Client: What surface does my minibinder cover on its target, the ribonuclease P protein component from Phycisphaerae?

The target sequence is: MNHVMKASNRFGFPRARRILRPAEFVRVYDNGYSVRRGPLLVHALGSCATTRLGLSVPRKVGNAVIRNRVKRRLRDAFRRLQHDLPAGYDLVVTVRPHEPMTQDRYDQALRDAAEALHARWTANAPATNS

The starting binder is: MSREEKELREFLREIAEEIKEYVKGRPDLSEEEKFDLIWNLFLNGAESDAGFKDDEKTEELIEEFAREVLKELQ

Backbone model:
């Protein structure tokens, strides 16, 4: 494995699909709509760019091994979802303490959350001239 | 100190001020909640922006920096 892949590709998608800086995370927390689906609290902020993912898996979810496994499964869930939304969002997924789930359960929870958030954003869009 | 550790310290130093400024604006949070938020923001940046693995060494440095930021807010 070369050093570029070790640093960048360990998370399964390019930097352009990741929320990077603390300020970007907090902008989504402060300005996005949120929903809860299973162990996931998901914030979405509308964006004119392609959808990006930020993950926040707090210490109380488990040790580093457990948290890294959850992150990997959520990155995989995002890879399956990312082309299915009709608009771009910055999505921050915050994970609550929970019993480990199957990949399919993470896929469904993330998809359900993202679709609900998209509906919230479209319901709140201006109706005039649009 | 290893080259990787030096790079991580430099990155954490770089983002510490923006984390501190955000948490300073959150007087509603308890000290424990502030620590958790600071720790998560450091880790999120270290992984997403800088590409550091979430491992024991990384978490030790993040804990050190998070405690210092919290101390500076008091």
């Amino acid at each position: 494995m070369n050093h570029v892949m070790k640093a960048s590709n360990r998370f399964g998608f390019p930097r352009a699909r990741r929320i990077l800086r603390p300020a970007e995370f907090v902008r989504v927390y402060d300005n996005g709509y949120s929903v809860r689906r299973g162990p996931l609290l998901v914030h979405a902020l509308g964006s004119c760019a392609t959808t990006r993912l930020g993950l926040s898996v707090p210490r109380k979810v488990g040790n580093a091994v457990i948290r890294n496994r959850v992150k990997r499964r959520l990155r995989d869930a995002f890879r399956r979802l990312q082309h299915d939304l009709p608009a771009g969002y910055d999505l921050v997924v915050t994970v609550r303490p929970h019993e480990p789930m199957t990949q399919d359960r993470y896929d469904q929870a993330l998809r359900d959350a993202a679709e609900a958030l998209h509906a919230r954003w479209t319901a709140n869009a201006p109706a005039t001239n649009s | 100190m290893s080259r990787e550790e030096k790079e991580l310290r430099e990155f954490l130093r770089e983002i510490a001020e923006e984390i501190k400024e955000y948490v300073k604006g959150r007087p509603d949070l308890s000290e424990e909640e502030k620590f958790d938020l600071i720790w998560n923001l450091f880790l999120n940046g270290a992984e997403s922006d800088a590409g550091f693995k979430d491992d024991e060494k990384t978490e030790e440095l993040i804990e050190e920096f998070a405690r210092e930021v919290l101390k500076e807010l008091q």

Consultant: It covers a largely basic face. The target's P22, F25 and V26 form a nonpolar patch, with R15, R21, R67 and K71 supplying positive charge. Every structure and outcome here is computed rather than measured, with effects drawn from comparing predicted interfaces.

Client: Which direction does binding move with the binder replacements F11->R and E18->H?

Consultant: Sharply downward, in the prediction. Binder E18 forms a salt bridge with target R21, rests on P22 and hydrogen-bonds to the A23 backbone. Histidine keeps none of this, and arginine loses binder F11's faint contact with target R21. Binder D49 also releases target R15. Making the binder more positive probably suits this basic region poorly.

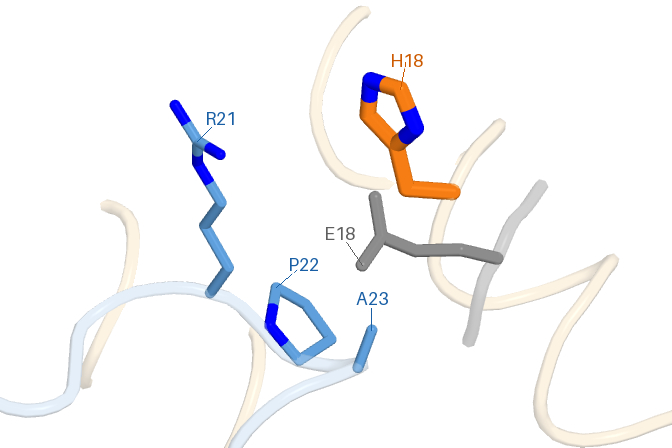
Binder E18->H beside target R21, P22 and A23, with the old side chain gray, the new one orange and target residues blue. Dashes in these pictures mark polar contacts in a single prediction; only those that persist from model to model count as bonds in the text.

Client: Would F11->T, F35->Y and L41->Y be expected to raise or lower binding?

Consultant: They are predicted to lower it greatly, and no reliable binding arrangement emerges. Binder F11 and F35 only graze the target, whereas L41 sits against target P22 and V26. A bulky, more polar tyrosine may not fit there, though the three replacements cannot be separated.

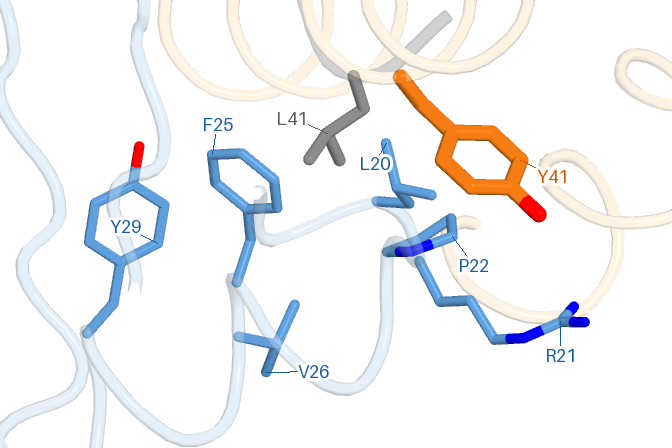
Binder L41->Y with target P22, F25, V26 and Y29.

Client: What would you expect from E18->I, W39->E and D49->Y?

Consultant: Expect much weaker binding, with no dependable model of the complex. The mutant removes both acids that pair with target R21, one of which, D49, also holds target R15. It also removes the tryptophan lying against target R59. Any of these losses could matter.

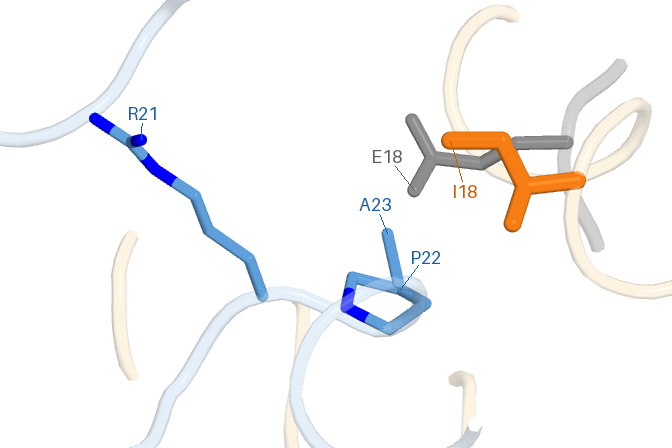
Binder E18->I with target R21, P22 and A23.

Client: How does F11->P alone affect predicted affinity?

Consultant: Predicted affinity decreases steeply. Binder F11 only brushes target R21, but it lies in the first helix, which proline could distort. That would explain why binder E18 loses the target's A23 backbone and D49 loses target R15. A new salt bridge from binder E47 to target R75 does not compensate.

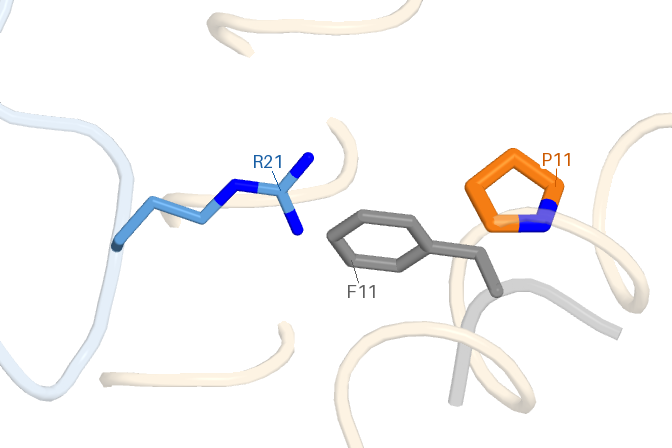
Binder F11->P near target R21.

Client: Is the G45->A mutant an improvement on the starting design, or not?

Consultant: Yes, a predicted improvement, and it becomes the best design so far. Glycine, in the binder's second helix, scarcely reaches target L20, while alanine settles against target P22. The added methyl probably fills a small nonpolar gap, and alanine also favors a helix more than glycine does.

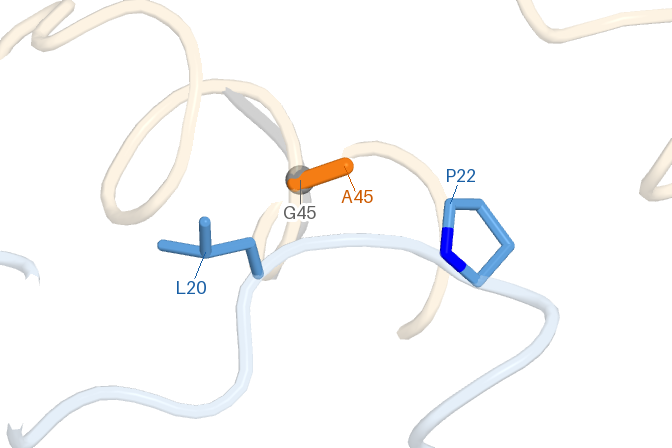
Binder G45->A with target L20 and P22.

Client: With A45 carried forward, do Y22->M and R26->S disrupt or promote association?

Consultant: Predicted association is badly disrupted. Binder Y22 lies against target V26 and D30 and hydrogen-bonds to D30. Methionine touches target P22, A23 and V26 instead, but has no hydroxyl for that bond. Serine, like the arginine it replaces, makes only glancing contact. The missing bond, or the lost positive charge near target D30, may be responsible.

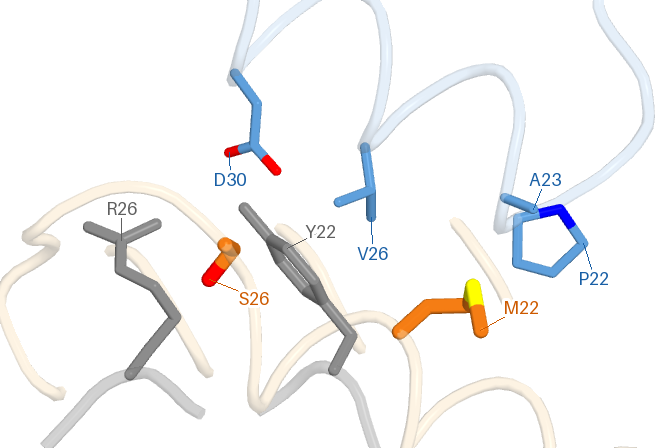
Binder Y22->M and R26->S with target P22, A23, V26 and D30.

Client: Which way does binding go with Y22->H, L41->H and D54->N?

Consultant: Far downward, as modelled, and the binder finds no convincing placement. Besides altering the partner of target D30, this puts a polar ring where leucine covers target P22, F25 and V26. It also neutralizes the aspartate bridging target R67 and K71. Each is a plausible cost.

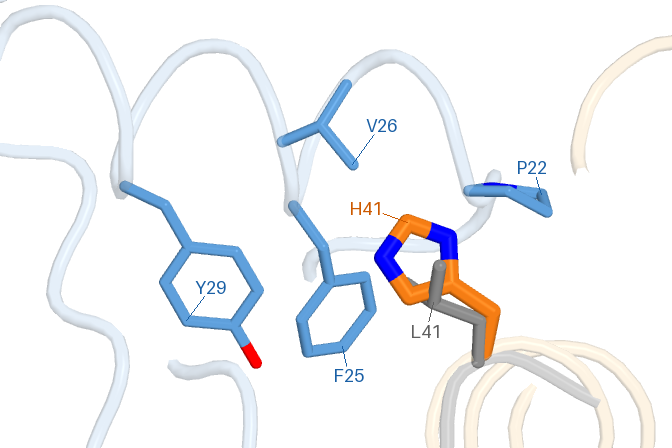
Binder L41->H laid onto the earlier design's pose, with target P22, F25, V26 and Y29.

Client: Is A45->R with G51->A predicted to raise or lower binding?

Consultant: The prediction is a severe drop, with no trustworthy complex to inspect. Arginine brings bulk and positive charge to alanine's spot against target P22, next to R21. Binder G51 has no stable target contact, but its loop may need glycine's flexibility.

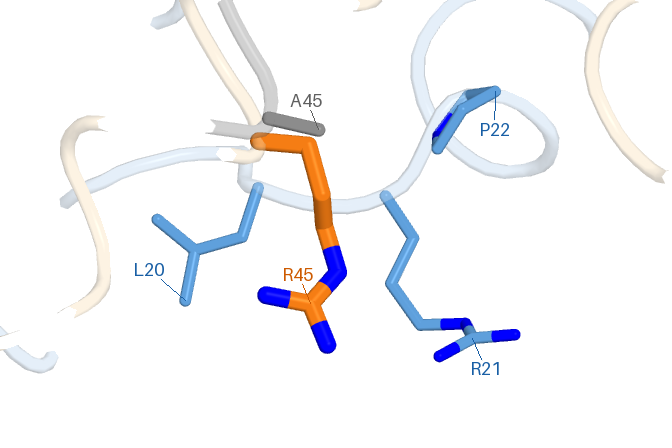
Binder A45->R with target L20, R21 and P22.

Client: What should I expect from N44->A and E56->K?

Consultant: Expect stronger binding, probably, so both replacements join the best design so far. Position 44 rests on target F25 before and after, and position 56 has no lasting target contact either way. The contacts do not explain the gain. Alanine may suit the helix and the aromatic neighbor better, but neither replacement is isolated.

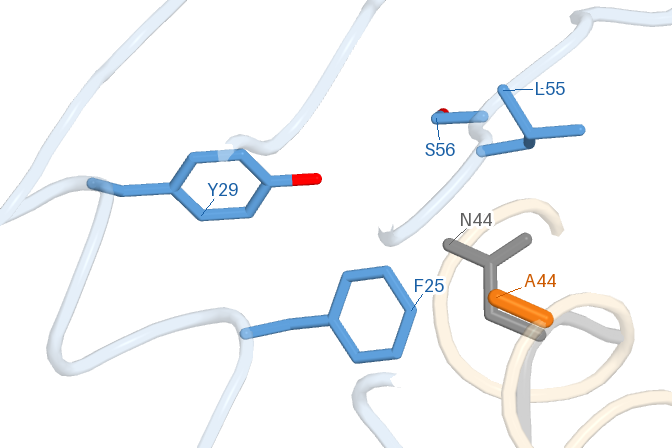
Binder N44->A with target F25, Y29, L55 and S56.

Client: What is the expected effect of K53->E, D55->N and K57->A on affinity?

Consultant: Computed affinity increases, and all three are carried forward. In the preceding design, none of these positions holds the target steadily. Now binder E53 forms a salt bridge with target R10, pairs backbone to backbone with M5, and lies against M5 and A7. Binder N55 hydrogen-bonds to the target's H3 backbone, and A57 touches target H3 and V4. Binder E4, E5 and L8 also close around target V4. Removing two lysines plausibly helps the target's N-terminal tail settle on the binder, though the credit belongs to the set.

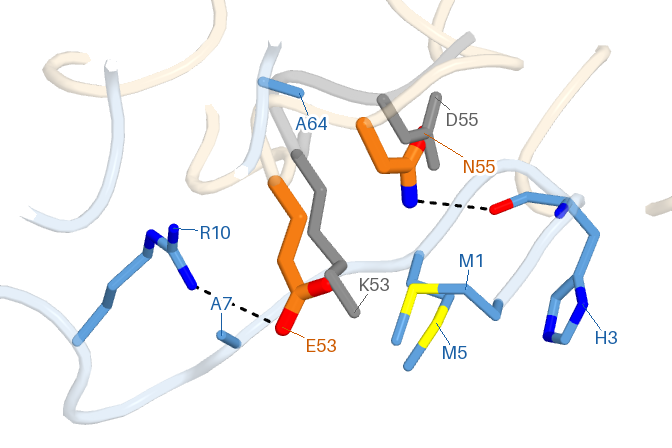
Binder K53->E and D55->N with target H3, M5, A7 and R10.

Client: Is F52->W an improvement on the best design so far, or not?

Consultant: No, it is predicted to be on par, so F52 stays. Tryptophan keeps this loop position's contacts with target V4 and K6 and adds M5, while binder A57 reaches target N2. However, binder E4 and E5 leave target V4, and E53 loses its salt bridge to target R10. The gains and losses seem to cancel.

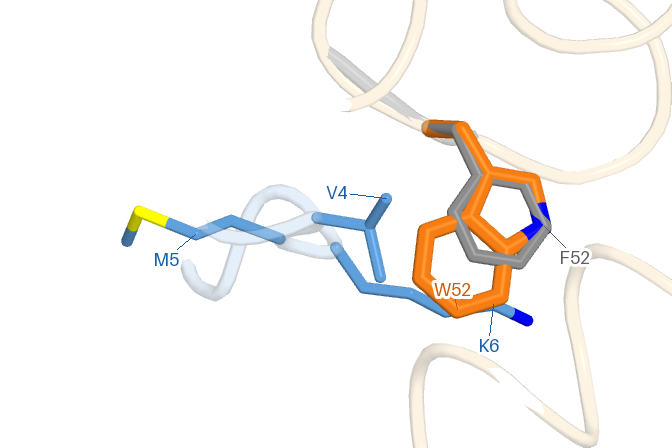
Binder F52->W with target V4, M5 and K6.

Client: Do E5->M, E18->D and D36->N disrupt or promote association?

Consultant: Association is disrupted in the prediction. Aspartate keeps the charge at position 18 but loses the hold on target R21, P22 and A23, suggesting that reach matters too. Asparagine gives up D36's salt bridge to target K60 and merely skims R59. Methionine loses E5's contact with target V4. Binder E32 also releases target K60, and E4 and L8 come off target V4.

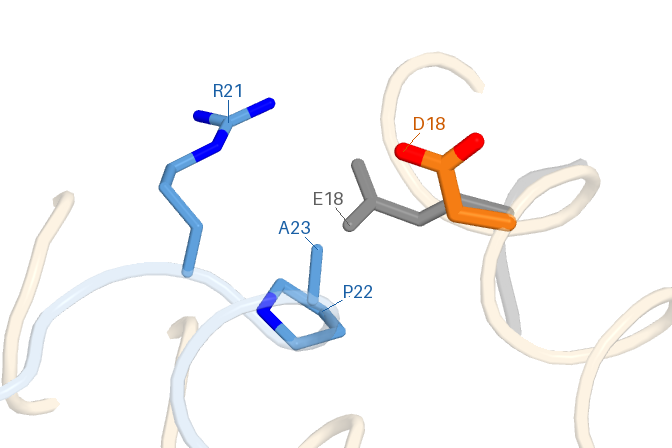
Binder E18->D with target R21, P22 and A23.

Client: Where does binding move with E47->I, F52->W and E59->D?

Consultant: Well downward, by prediction, and the binder shifts position. Isoleucine still touches target K71 but cannot form E47's salt bridge, whereas D59 keeps the one to target R67. Tryptophan now has no firm target contact, and the first helix leaves target V4. Since F52->W alone changes little, the lost charge at 47 is a reasonable suspect.

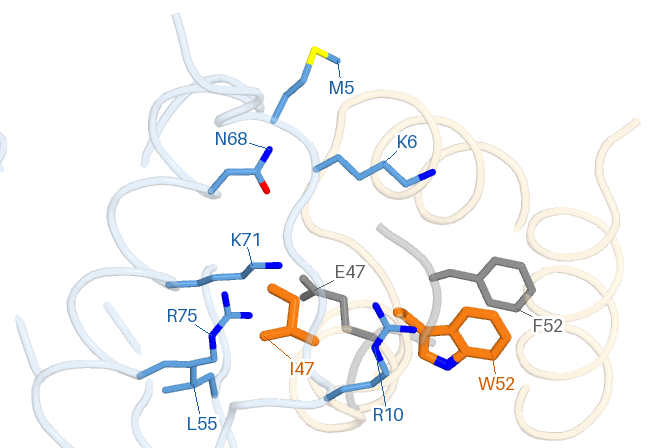
Binder E47->I and F52->W with target M5, K6, R10 and K71.

Client: Would L8->Y and A45->I be expected to raise or lower binding?

Consultant: They are expected to lower it substantially. Isoleucine touches target R21 and F25 as well as P22, and binder G51 gains a backbone hydrogen bond to target R10. Yet binder E18 loses its bond to the target's A23 backbone, tyrosine loses L8's contact with target V4, and binder E4 and E5 lose theirs. The larger side chains may be wedging the surfaces apart.

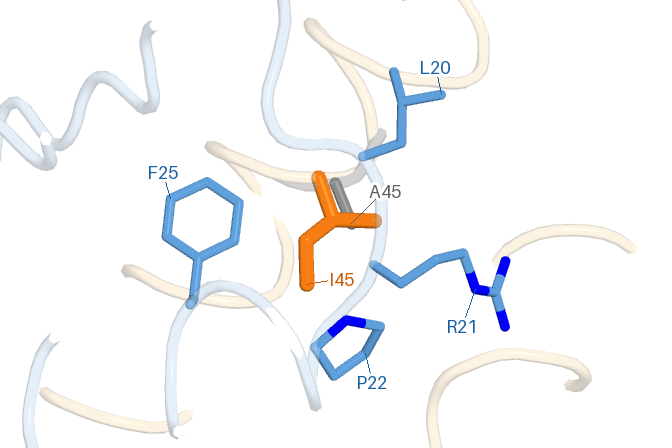
Binder A45->I with target L20, R21, P22 and F25.

Client: What would you expect with A45->D and A50->D?

Consultant: Expect far weaker binding, with no credible bound arrangement. Binder A45 rests on target P22, and A50 makes a backbone hydrogen bond to target K6. Even on a basic target, acids in such close quarters may shed water without finding a partner, and aspartate is also poor in helices.

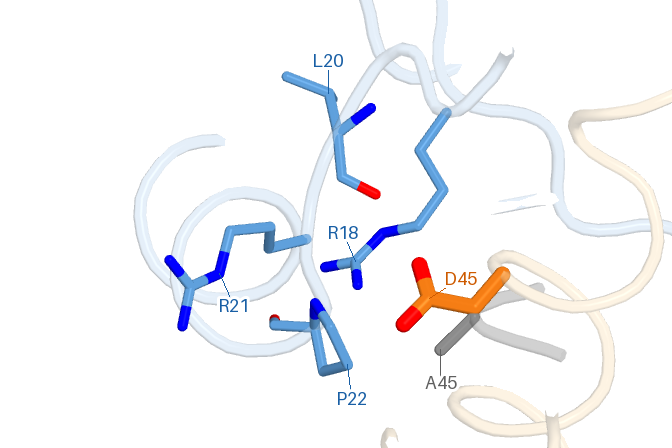
Binder A45->D with target R18, L20, R21 and P22.

Client: How do E18->M and L41->V affect predicted affinity?

Consultant: Modelled affinity decreases sharply. Methionine lies against target P22, A23 and V26 but loses E18's salt bridge and hydrogen bond. The shorter valine keeps target P22 but no longer reaches F25 or V26. Binder I19 leaves target P22, binder E53 loses its salt bridge to target R10, and binder R67 comes close to the like-charged target R59.

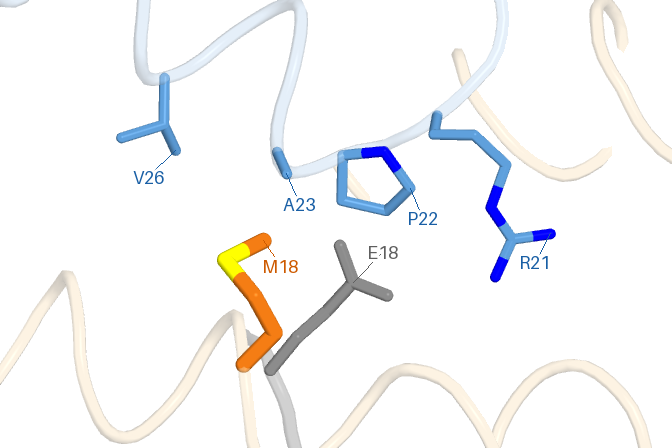
Binder E18->M with target R21, P22, A23 and V26.

Client: Which design is best overall?

Consultant: The one combining G45->A, N44->A, E56->K, K53->E, D55->N and K57->A. It is predicted to bind far better than the start, with a confidently modelled interface.

Its sequence is: MSREEKELREFLREIAEEIKEYVKGRPDLSEEEKFDLIWNLFLAAAESDAGFEDNKATEELIEEFAREVLKELQ

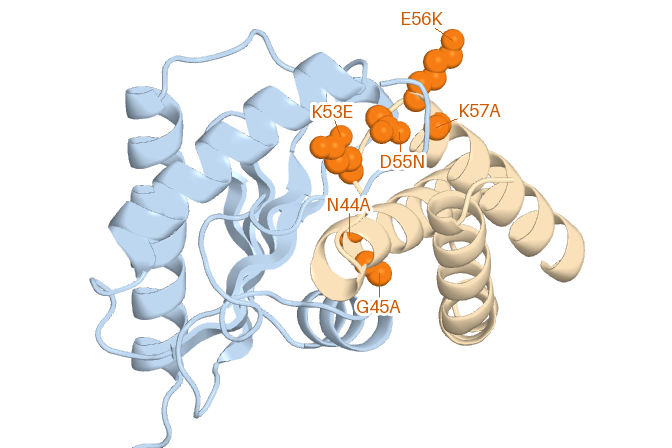
The whole final complex, with the target pale blue, the binder pale orange and the side chains that differ from the start as orange spheres.

Client: What does this target want from a binder?

Consultant: The predictions favor a snug nonpolar center surrounded by well-placed acids. Binder I15, I19, L41, A44 and A45 cover the target's P22, F25 and V26, with leucine preferred at 41 and alanine at 45. Binder Y22 hydrogen-bonds to target D30, and W39 lies along target R59.

Among the acids, binder E18 and D49 hold target R21, and D49 also holds R15. Binder E47, D54 and E59 meet target K71 and R67, while E32 and D36 meet target K60. The target's tail is held by binder L8, an aromatic at 52, E53, N55 and a small A57.

The predictions argue against proline in the first helix, bulk or charge at 45, shortening E18, and neutralizing the paired acids. Apart from the proline, those warnings come from combined replacements, so the blame for any single one remains an inference.